# Reviewing a minibinder against an Acuticoccus EthD domain

The starting design is an 82-residue minibinder that sits against an EthD domain-containing protein from Acuticoccus.

Target: MITRIGLFDGTIRPGREAAFYAYVWETMLPVWQAFPGLRELDVLTGDSPELGKAYPLVTSFRFDDRAALEAALASPERQTSLEKTRGLLEMFDGRVMHQVLAPLSRP

Starting design: GIEIEVGANETIIRYSLKTYSPADEEKLRRLFRIFAEALRKGLLPKSFRLTKDKTGKRVVIEIRFPEPFKEEVLRSLRELLS

Backbone model:
Amino acid sequence: MITRIGLFDGTIRPGREAAFYAYVWETMLPVWQAFPGLRELDVLTGDSPELGKAYPLVTSFRFDDRAALEAALASPERQTSLEKTRGLLEMFDGRVMHQVLAPLSRP
Amino acid sequence: GIEIEVGANETIIRYSLKTYSPADEEKLRRLFRIFAEALRKGLLPKSFRLTKDKTGKRVVIEIRFPEPFKEEVLRSLRELLS
């Protein structure tokens, strides 16, 4: 499987924590769960960082292979996700970083 | 169906759909709105996980809360999600 993680690197603006996470539930999850070829979706918050600040939001999208991932990134659902993320980022001071992960090794 | 596990330090809600269809998207949006409203009232989930099989028809959602729910909350959730 191929994984694409998202890290919200920054801080939720003061007083917006409840609204930020409510937006994830009401607006982002309906779009994210509809990505074509999606096999697994995890949405988490950071906890107990060794250094610096915990990430307020971490996402993990898993697909069968790289072709499935690329199809999802090219989809209308992905385009909607980008548009809706602007509203989420209005409550956030920072950046969203993404990394594609492959299995460590093969037999 | 719906399963709720209450542990010493957490509550886990599992919602399973054996034959996911476009009509179930409306049910999922309703589910997400219910938990968003609960979140606005201070009930904060720790994590959300969704899995789908290769056909996209079998969908399992798992939501983890960092506290044991009391019986009245469990009763309300079972009713809302039925």

The binder's first helix lays Phe32, Phe35, Ala36 and Leu39 against the target helix bearing Tyr21, Ala22, Trp25 and Leu29. Its third strand runs along a target strand, with backbone hydrogen bonds from binder Phe48, Leu50 and Lys52 to target Val43, Leu41 and Arg39, respectively.

All structures here are models, and every effect on binding is computed from them, not measured. Each mutant alters the best binder so far, the incumbent, and is compared with it.

## Tryptophan in place of Tyr20, threonine in place of Ser47

Both are loop positions: Tyr20 grazes target Gln33, and Ser47 rests on target Leu44. For binding, the pair is predicted to be detrimental. Trp20 finds no lasting contact and Thr47 keeps Leu44, which leaves the loss unexplained.

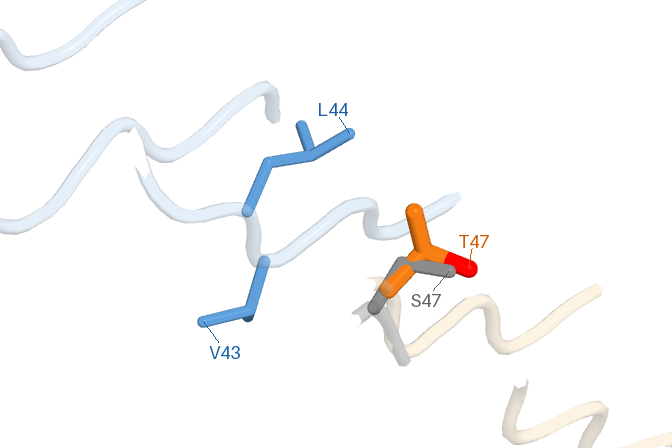
Threonine in place of Ser47 beside target Val43 and Leu44, with the old side chain gray, the new one orange and target residues blue. Dashes in these pictures mark polar contacts in a single prediction; only those that persist from model to model count as bonds in the text.

## Tryptophan in place of Phe35, valine in place of Leu50

Phe35 lies against target Trp25, and Leu50 pairs its backbone with target Leu41. In a word, the prediction is worse. Both contacts survive and Val50 also packs against Leu41, but binder Thr51 leaves target Glu40. Either the larger ring or the shorter, branched side chain could disturb the fit.

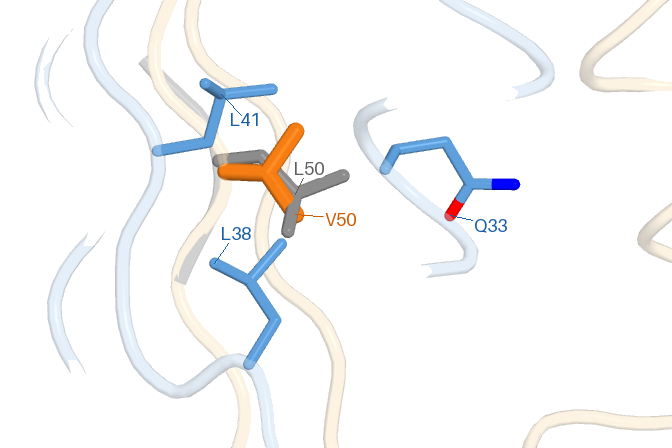
Valine in place of Leu50, with target Gln33, Leu38 and Leu41.

## Asparagine in place of Leu43

Leu43 sits in a loop with no stable target contact. This mutant is expected to bind less avidly than the incumbent. Asn43 makes no lasting contact either, so the cause may lie in how a polar residue affects the binder's own loop.

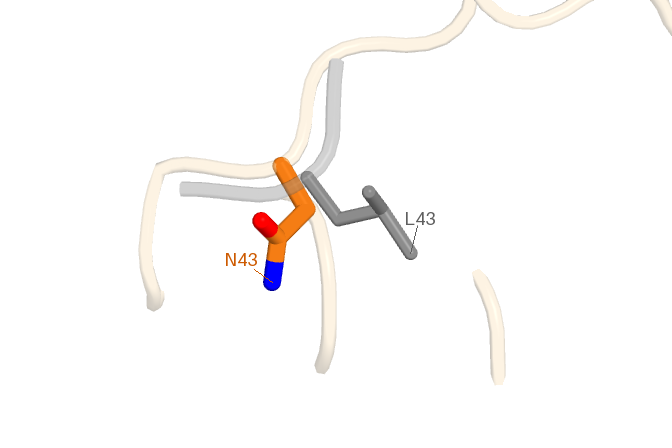
Asparagine in place of Leu43, with no target residue near enough to draw.

## Threonine in place of Tyr20, leucine in place of Phe35

Tyr20 brushes target Gln33, while Phe35 meets target Trp25. Placed in the incumbent, these mutations shift predicted binding unfavorably. Thr20 falls out of contact and Leu35 still reaches Trp25. Leucine may cover the indole less well than an aromatic ring, but the two effects cannot be separated.

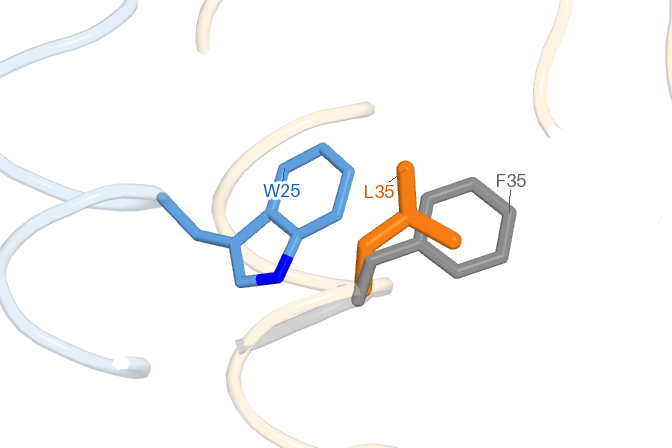
Leucine in place of Phe35, with target Trp25.

## Methionine in place of Leu39

Leu39, in the first helix, touches target Tyr21 and Trp25. The mutation likely leaves modelled complex formation about where it was. Met39 keeps both partners and adds Ala22, suggesting that one more hydrophobic contact here is worth little in itself.

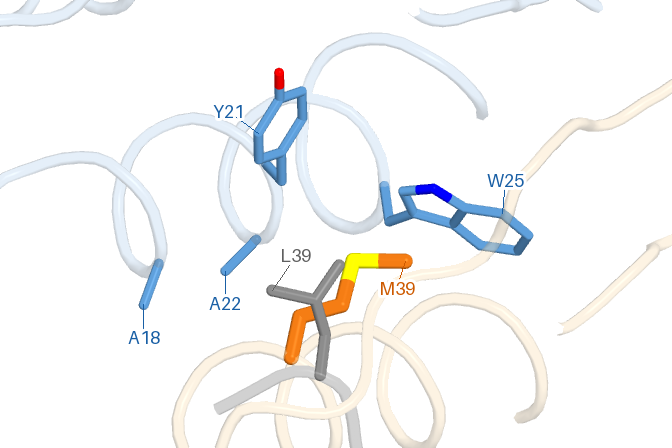
Methionine in place of Leu39, with target Ala18, Tyr21, Ala22 and Trp25.

## Threonine in place of Ser47

Ser47, resting on target Leu44, now changes alone. In terms of predicted binding, this is a step backward. Thr47 holds the same contact, so perhaps its branching strains the entry into the paired strand. This mutation could account for the earlier loss alongside Trp20.

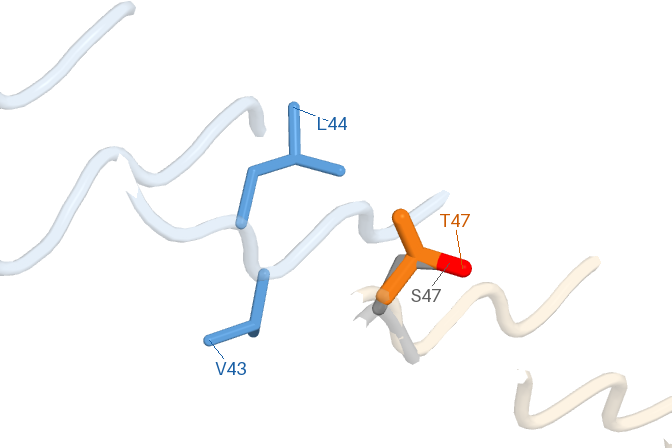
Threonine in place of Ser47, with target Val43 and Leu44.

## Arginine in place of Glu25, lysine in place of Leu50

Binder Glu25, in the first helix, only skims target Gln33, and Leu50 bonds to the backbone of target Leu41. For binding, the pair is predicted to be severely detrimental. The mutant has no reliable docked structure from which to read contacts. A charge beside target Leu38 and Leu41 is a plausible cause, though the helix mutation may contribute.

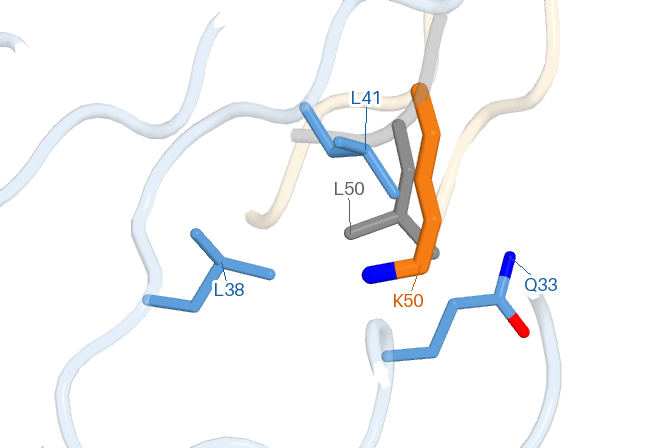
Lysine in place of Leu50, with target Gln33, Leu38 and Leu41.

## Valine in place of Leu39

Leu39 spans target Tyr21 and Trp25. Summed up in a word, the computed result is better, and this mutant becomes the incumbent. Val39 keeps Tyr21, gains Ala22 and gives up Trp25. Since methionine also reaches Ala22 without benefit, the gain may come from a compact side chain letting the helices settle together.

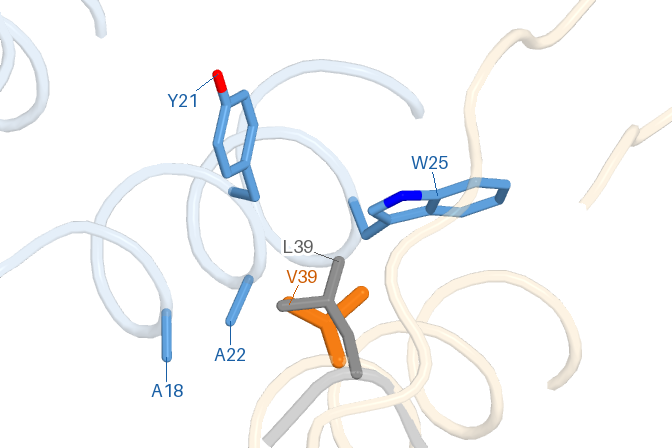
Valine in place of Leu39, with target Ala18, Tyr21, Ala22 and Trp25.

## Glutamate in place of Asp53

Asp53, on the third strand, makes only glancing contact with target Arg39. The mutant is expected to bind more avidly than the incumbent, and replaces it.

Glu53 has no lasting target contact, so the benefit appears indirect. Binder Lys46 gains a salt bridge to target Glu17 and packs against Tyr21, while binder Leu44 takes over from Pro45 on target Trp25. Binder Phe48 and Arg49 lose their packing against target Leu41 and Asp42, respectively.

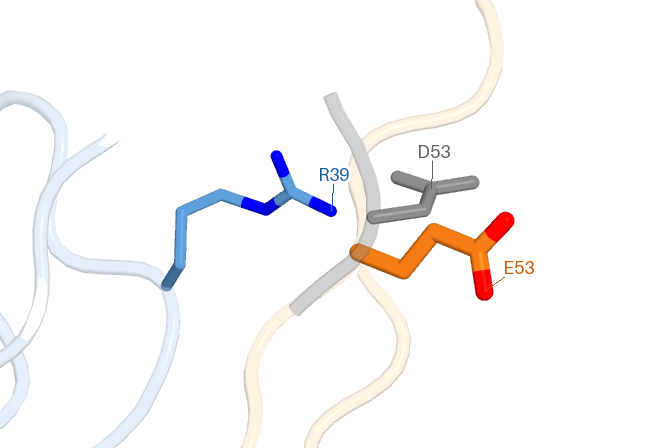
Glutamate in place of Asp53, with target Arg39.

## Tyrosine in place of Lys52

Lys52 hydrogen-bonds to target Gln33, at both backbone and side chain, and pairs its backbone with target Arg39. Placed in the incumbent, tyrosine shifts predicted binding very unfavorably.

The binder moves on the target. Tyr52 lies against Gln33, Leu38 and Leu41, and its backbone partner becomes Leu41, while binder Phe32 loses target Gln33. The ring apparently cannot replace lysine's hydrogen bonds and pulls the strand out of register.

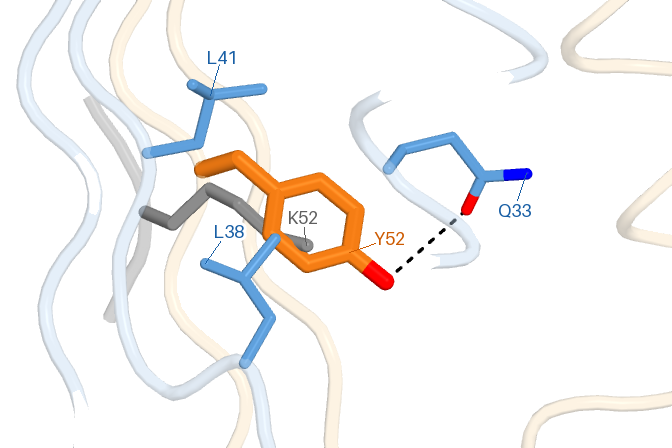
Tyrosine in place of Lys52, with target Gln33, Leu38 and Leu41 and the old binder overlaid on the new pose.

## Methionine in place of Leu50

In the incumbent, Leu50 touches target Gln33 as well as pairing with Leu41. Going by the model, methionine likely disfavors complex formation. Met50 retains the backbone bond and packs against Leu29, Gln33 and Leu41. Despite that reach, its flexible chain may fit the space less snugly than leucine.

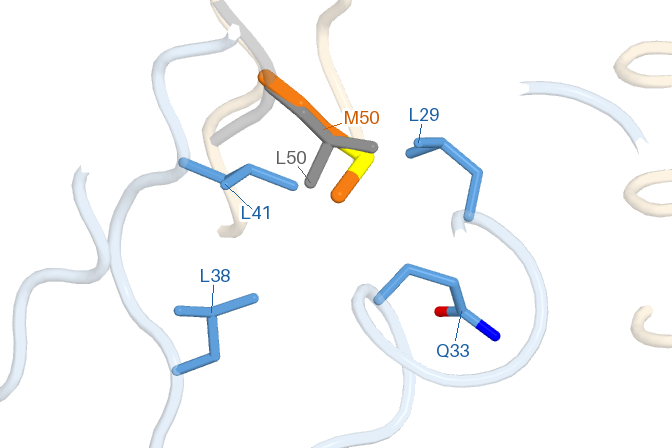
Methionine in place of Leu50, with target Leu29, Gln33, Leu38 and Leu41.

## Lysine in place of Leu28, arginine in place of Glu62

Leu28, in the first helix, leans on target Gln33, while Glu62, on the fourth strand, has no stable target contact. In terms of predicted binding, the pair is an improvement, and both mutations carry forward.

Lys28 only grazes Gln33, and binder Arg62 forms no lasting contact. Binder Arg29 now meets target Pro30 and Leu50 reaches target Leu29, while binder Leu44 loses target Trp25 and Lys52 loses its bond to the Gln33 side chain. Added positive charge may suit a target face bearing several acids, but neither mutation can be credited alone.

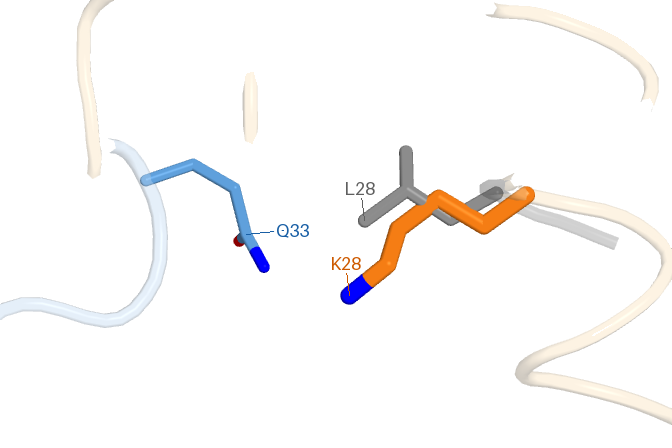
Lysine in place of Leu28, with target Gln33.

## Arginine in place of Leu50

Leu50 now nestles against target Leu29 and Gln33, still paired with Leu41. For binding, arginine is predicted to be strongly detrimental. Arg50 keeps the pairing, touches Gln33 and Leu41 and hydrogen-bonds to the Gln33 backbone, but loses Leu29. That bond probably cannot repay placing a long, charged side chain among leucines, consistent with the lysine-containing mutant.

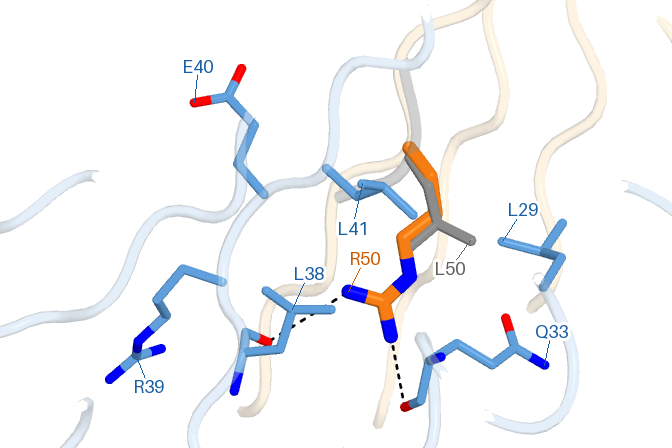
Arginine in place of Leu50, with target Leu29, Gln33, Leu38, Arg39, Glu40 and Leu41.

## Arginine in place of Phe35, leucine in place of Phe65

Phe35 and the loop residue Phe65 both press on target Trp25. The one-word prediction is worse. Both replacements still touch Trp25, and binder Val39 and Arg33 gain contacts, but Arg29, Phe32 and Leu50 each lose one. Removing two rings may loosen the enclosure around the indole, though their individual shares are unknown.

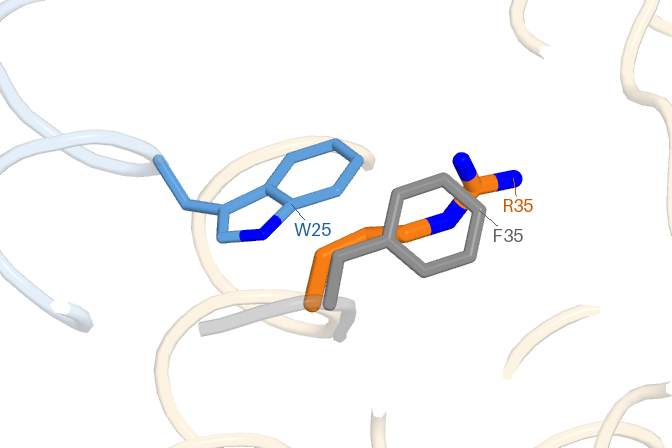
Arginine in place of Phe35, with target Trp25.

## Glycine in place of Ala36, asparagine in place of Arg49

Ala36 fits against target Ala22 and Glu26, while Arg49, on the third strand, forms salt bridges with target Glu40 and Asp42. This mutant is expected to bind far less avidly than the incumbent.

Asn49 hydrogen-bonds to both acids. Gly36 scarcely reaches the target helix, and binder Phe32 loses target Trp25 and Gln33, with binder Tyr15 and Leu17 now meeting Gln33. Weaker helix packing or the lost salt bridges could be responsible.

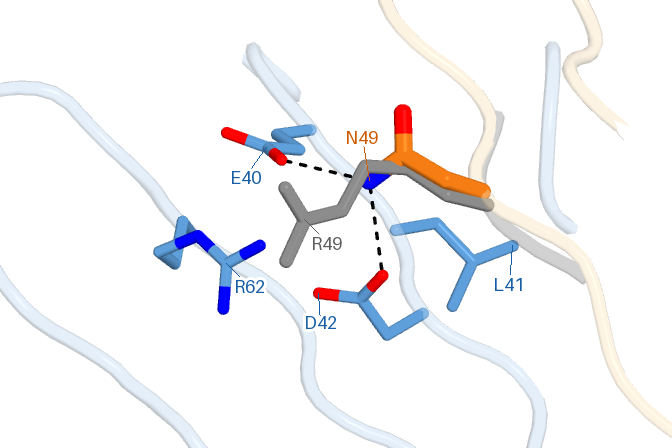
Asparagine in place of Arg49, with target Glu40, Leu41, Asp42 and Arg62.

## Isoleucine in place of Phe48

Phe48 bridges target Trp25, Leu29 and Val43 and pairs its backbone with Val43. Placed in the incumbent, isoleucine shifts predicted binding unfavorably. Ile48 keeps all these partners, though binder Leu50 loses target Leu29. The smaller side chain probably fills the space between the target's helix and strand less completely.

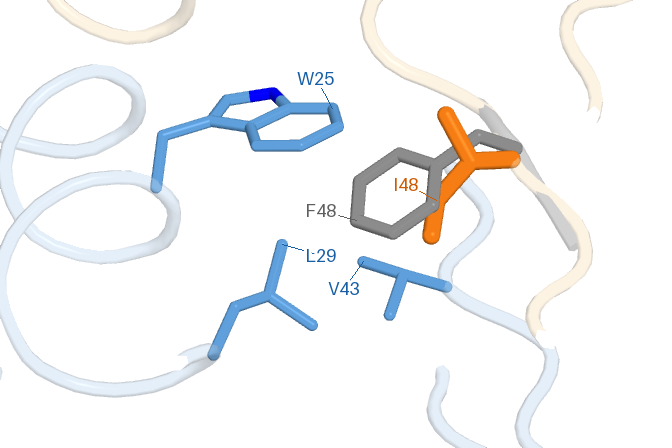
Isoleucine in place of Phe48, with target Trp25, Leu29 and Val43.

## Asparagine in place of Arg49

Arg49, with its salt bridges to target Glu40 and Asp42, changes alone here. The mutation likely leaves modelled complex formation essentially unaffected, and the incumbent stays. Asn49 hydrogen-bonds to both acids, which seems sufficient. That implicates Gly36 in the earlier large loss, presumably because glycine removes a packing methyl and destabilizes the helix.

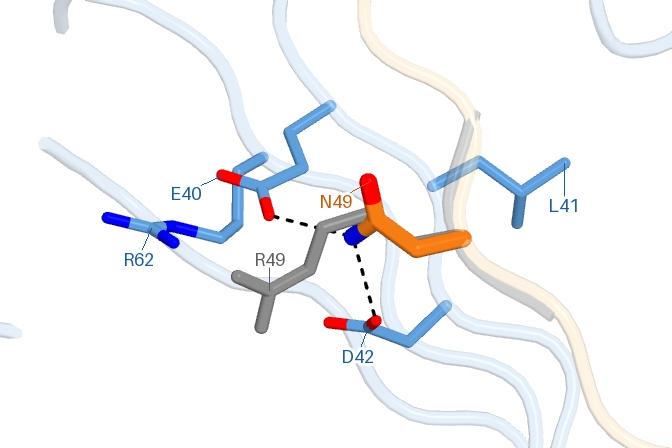
Asparagine in place of Arg49, with target Glu40, Leu41, Asp42 and Arg62.

## What the target wants

The best design carries lysine in place of Leu28, valine in place of Leu39, glutamate in place of Asp53 and arginine in place of Glu62. Its interface is modelled with confidence, and it is predicted to bind far better than the starting design.

Final design: GIEIEVGANETIIRYSLKTYSPADEEKKRRLFRIFAEAVRKGLLPKSFRLTKEKTGKRVVIRIRFPEPFKEEVLRSLRELLS

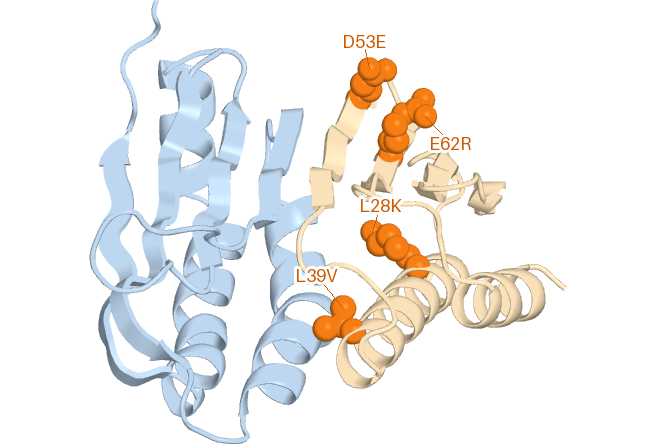
The final complex, with the target pale blue, the binder pale orange and side chains that differ from the start as orange spheres.

The predictions favor a hydrophobic enclosure around target Trp25, formed by binder Phe32, Phe35, Phe48, Ile63 and Phe65. The case for a ring is clearest at position 48, since 35 and 65 change only alongside other mutations. Facing the target helix, compact side chains do best: alanine at 36 and valine at 39.

Along the paired strand, the predictions favor serine at 47, leucine at 50 and lysine at 52, with a hydrogen-bond donor at 49 for target Glu40 and Asp42, charged or not. At the edges, binder Arg40 and Lys46 meet target Glu26 and Glu17, and Glu53 and the Lys28–Arg62 pair appear to help indirectly.

They weigh most heavily against a positive charge at binder position 50, tyrosine at 52 and, by inference, glycine at 36. Asparagine at 43 and threonine at 47 are also disfavored, and added contacts alone are a poor guide to predicted binding.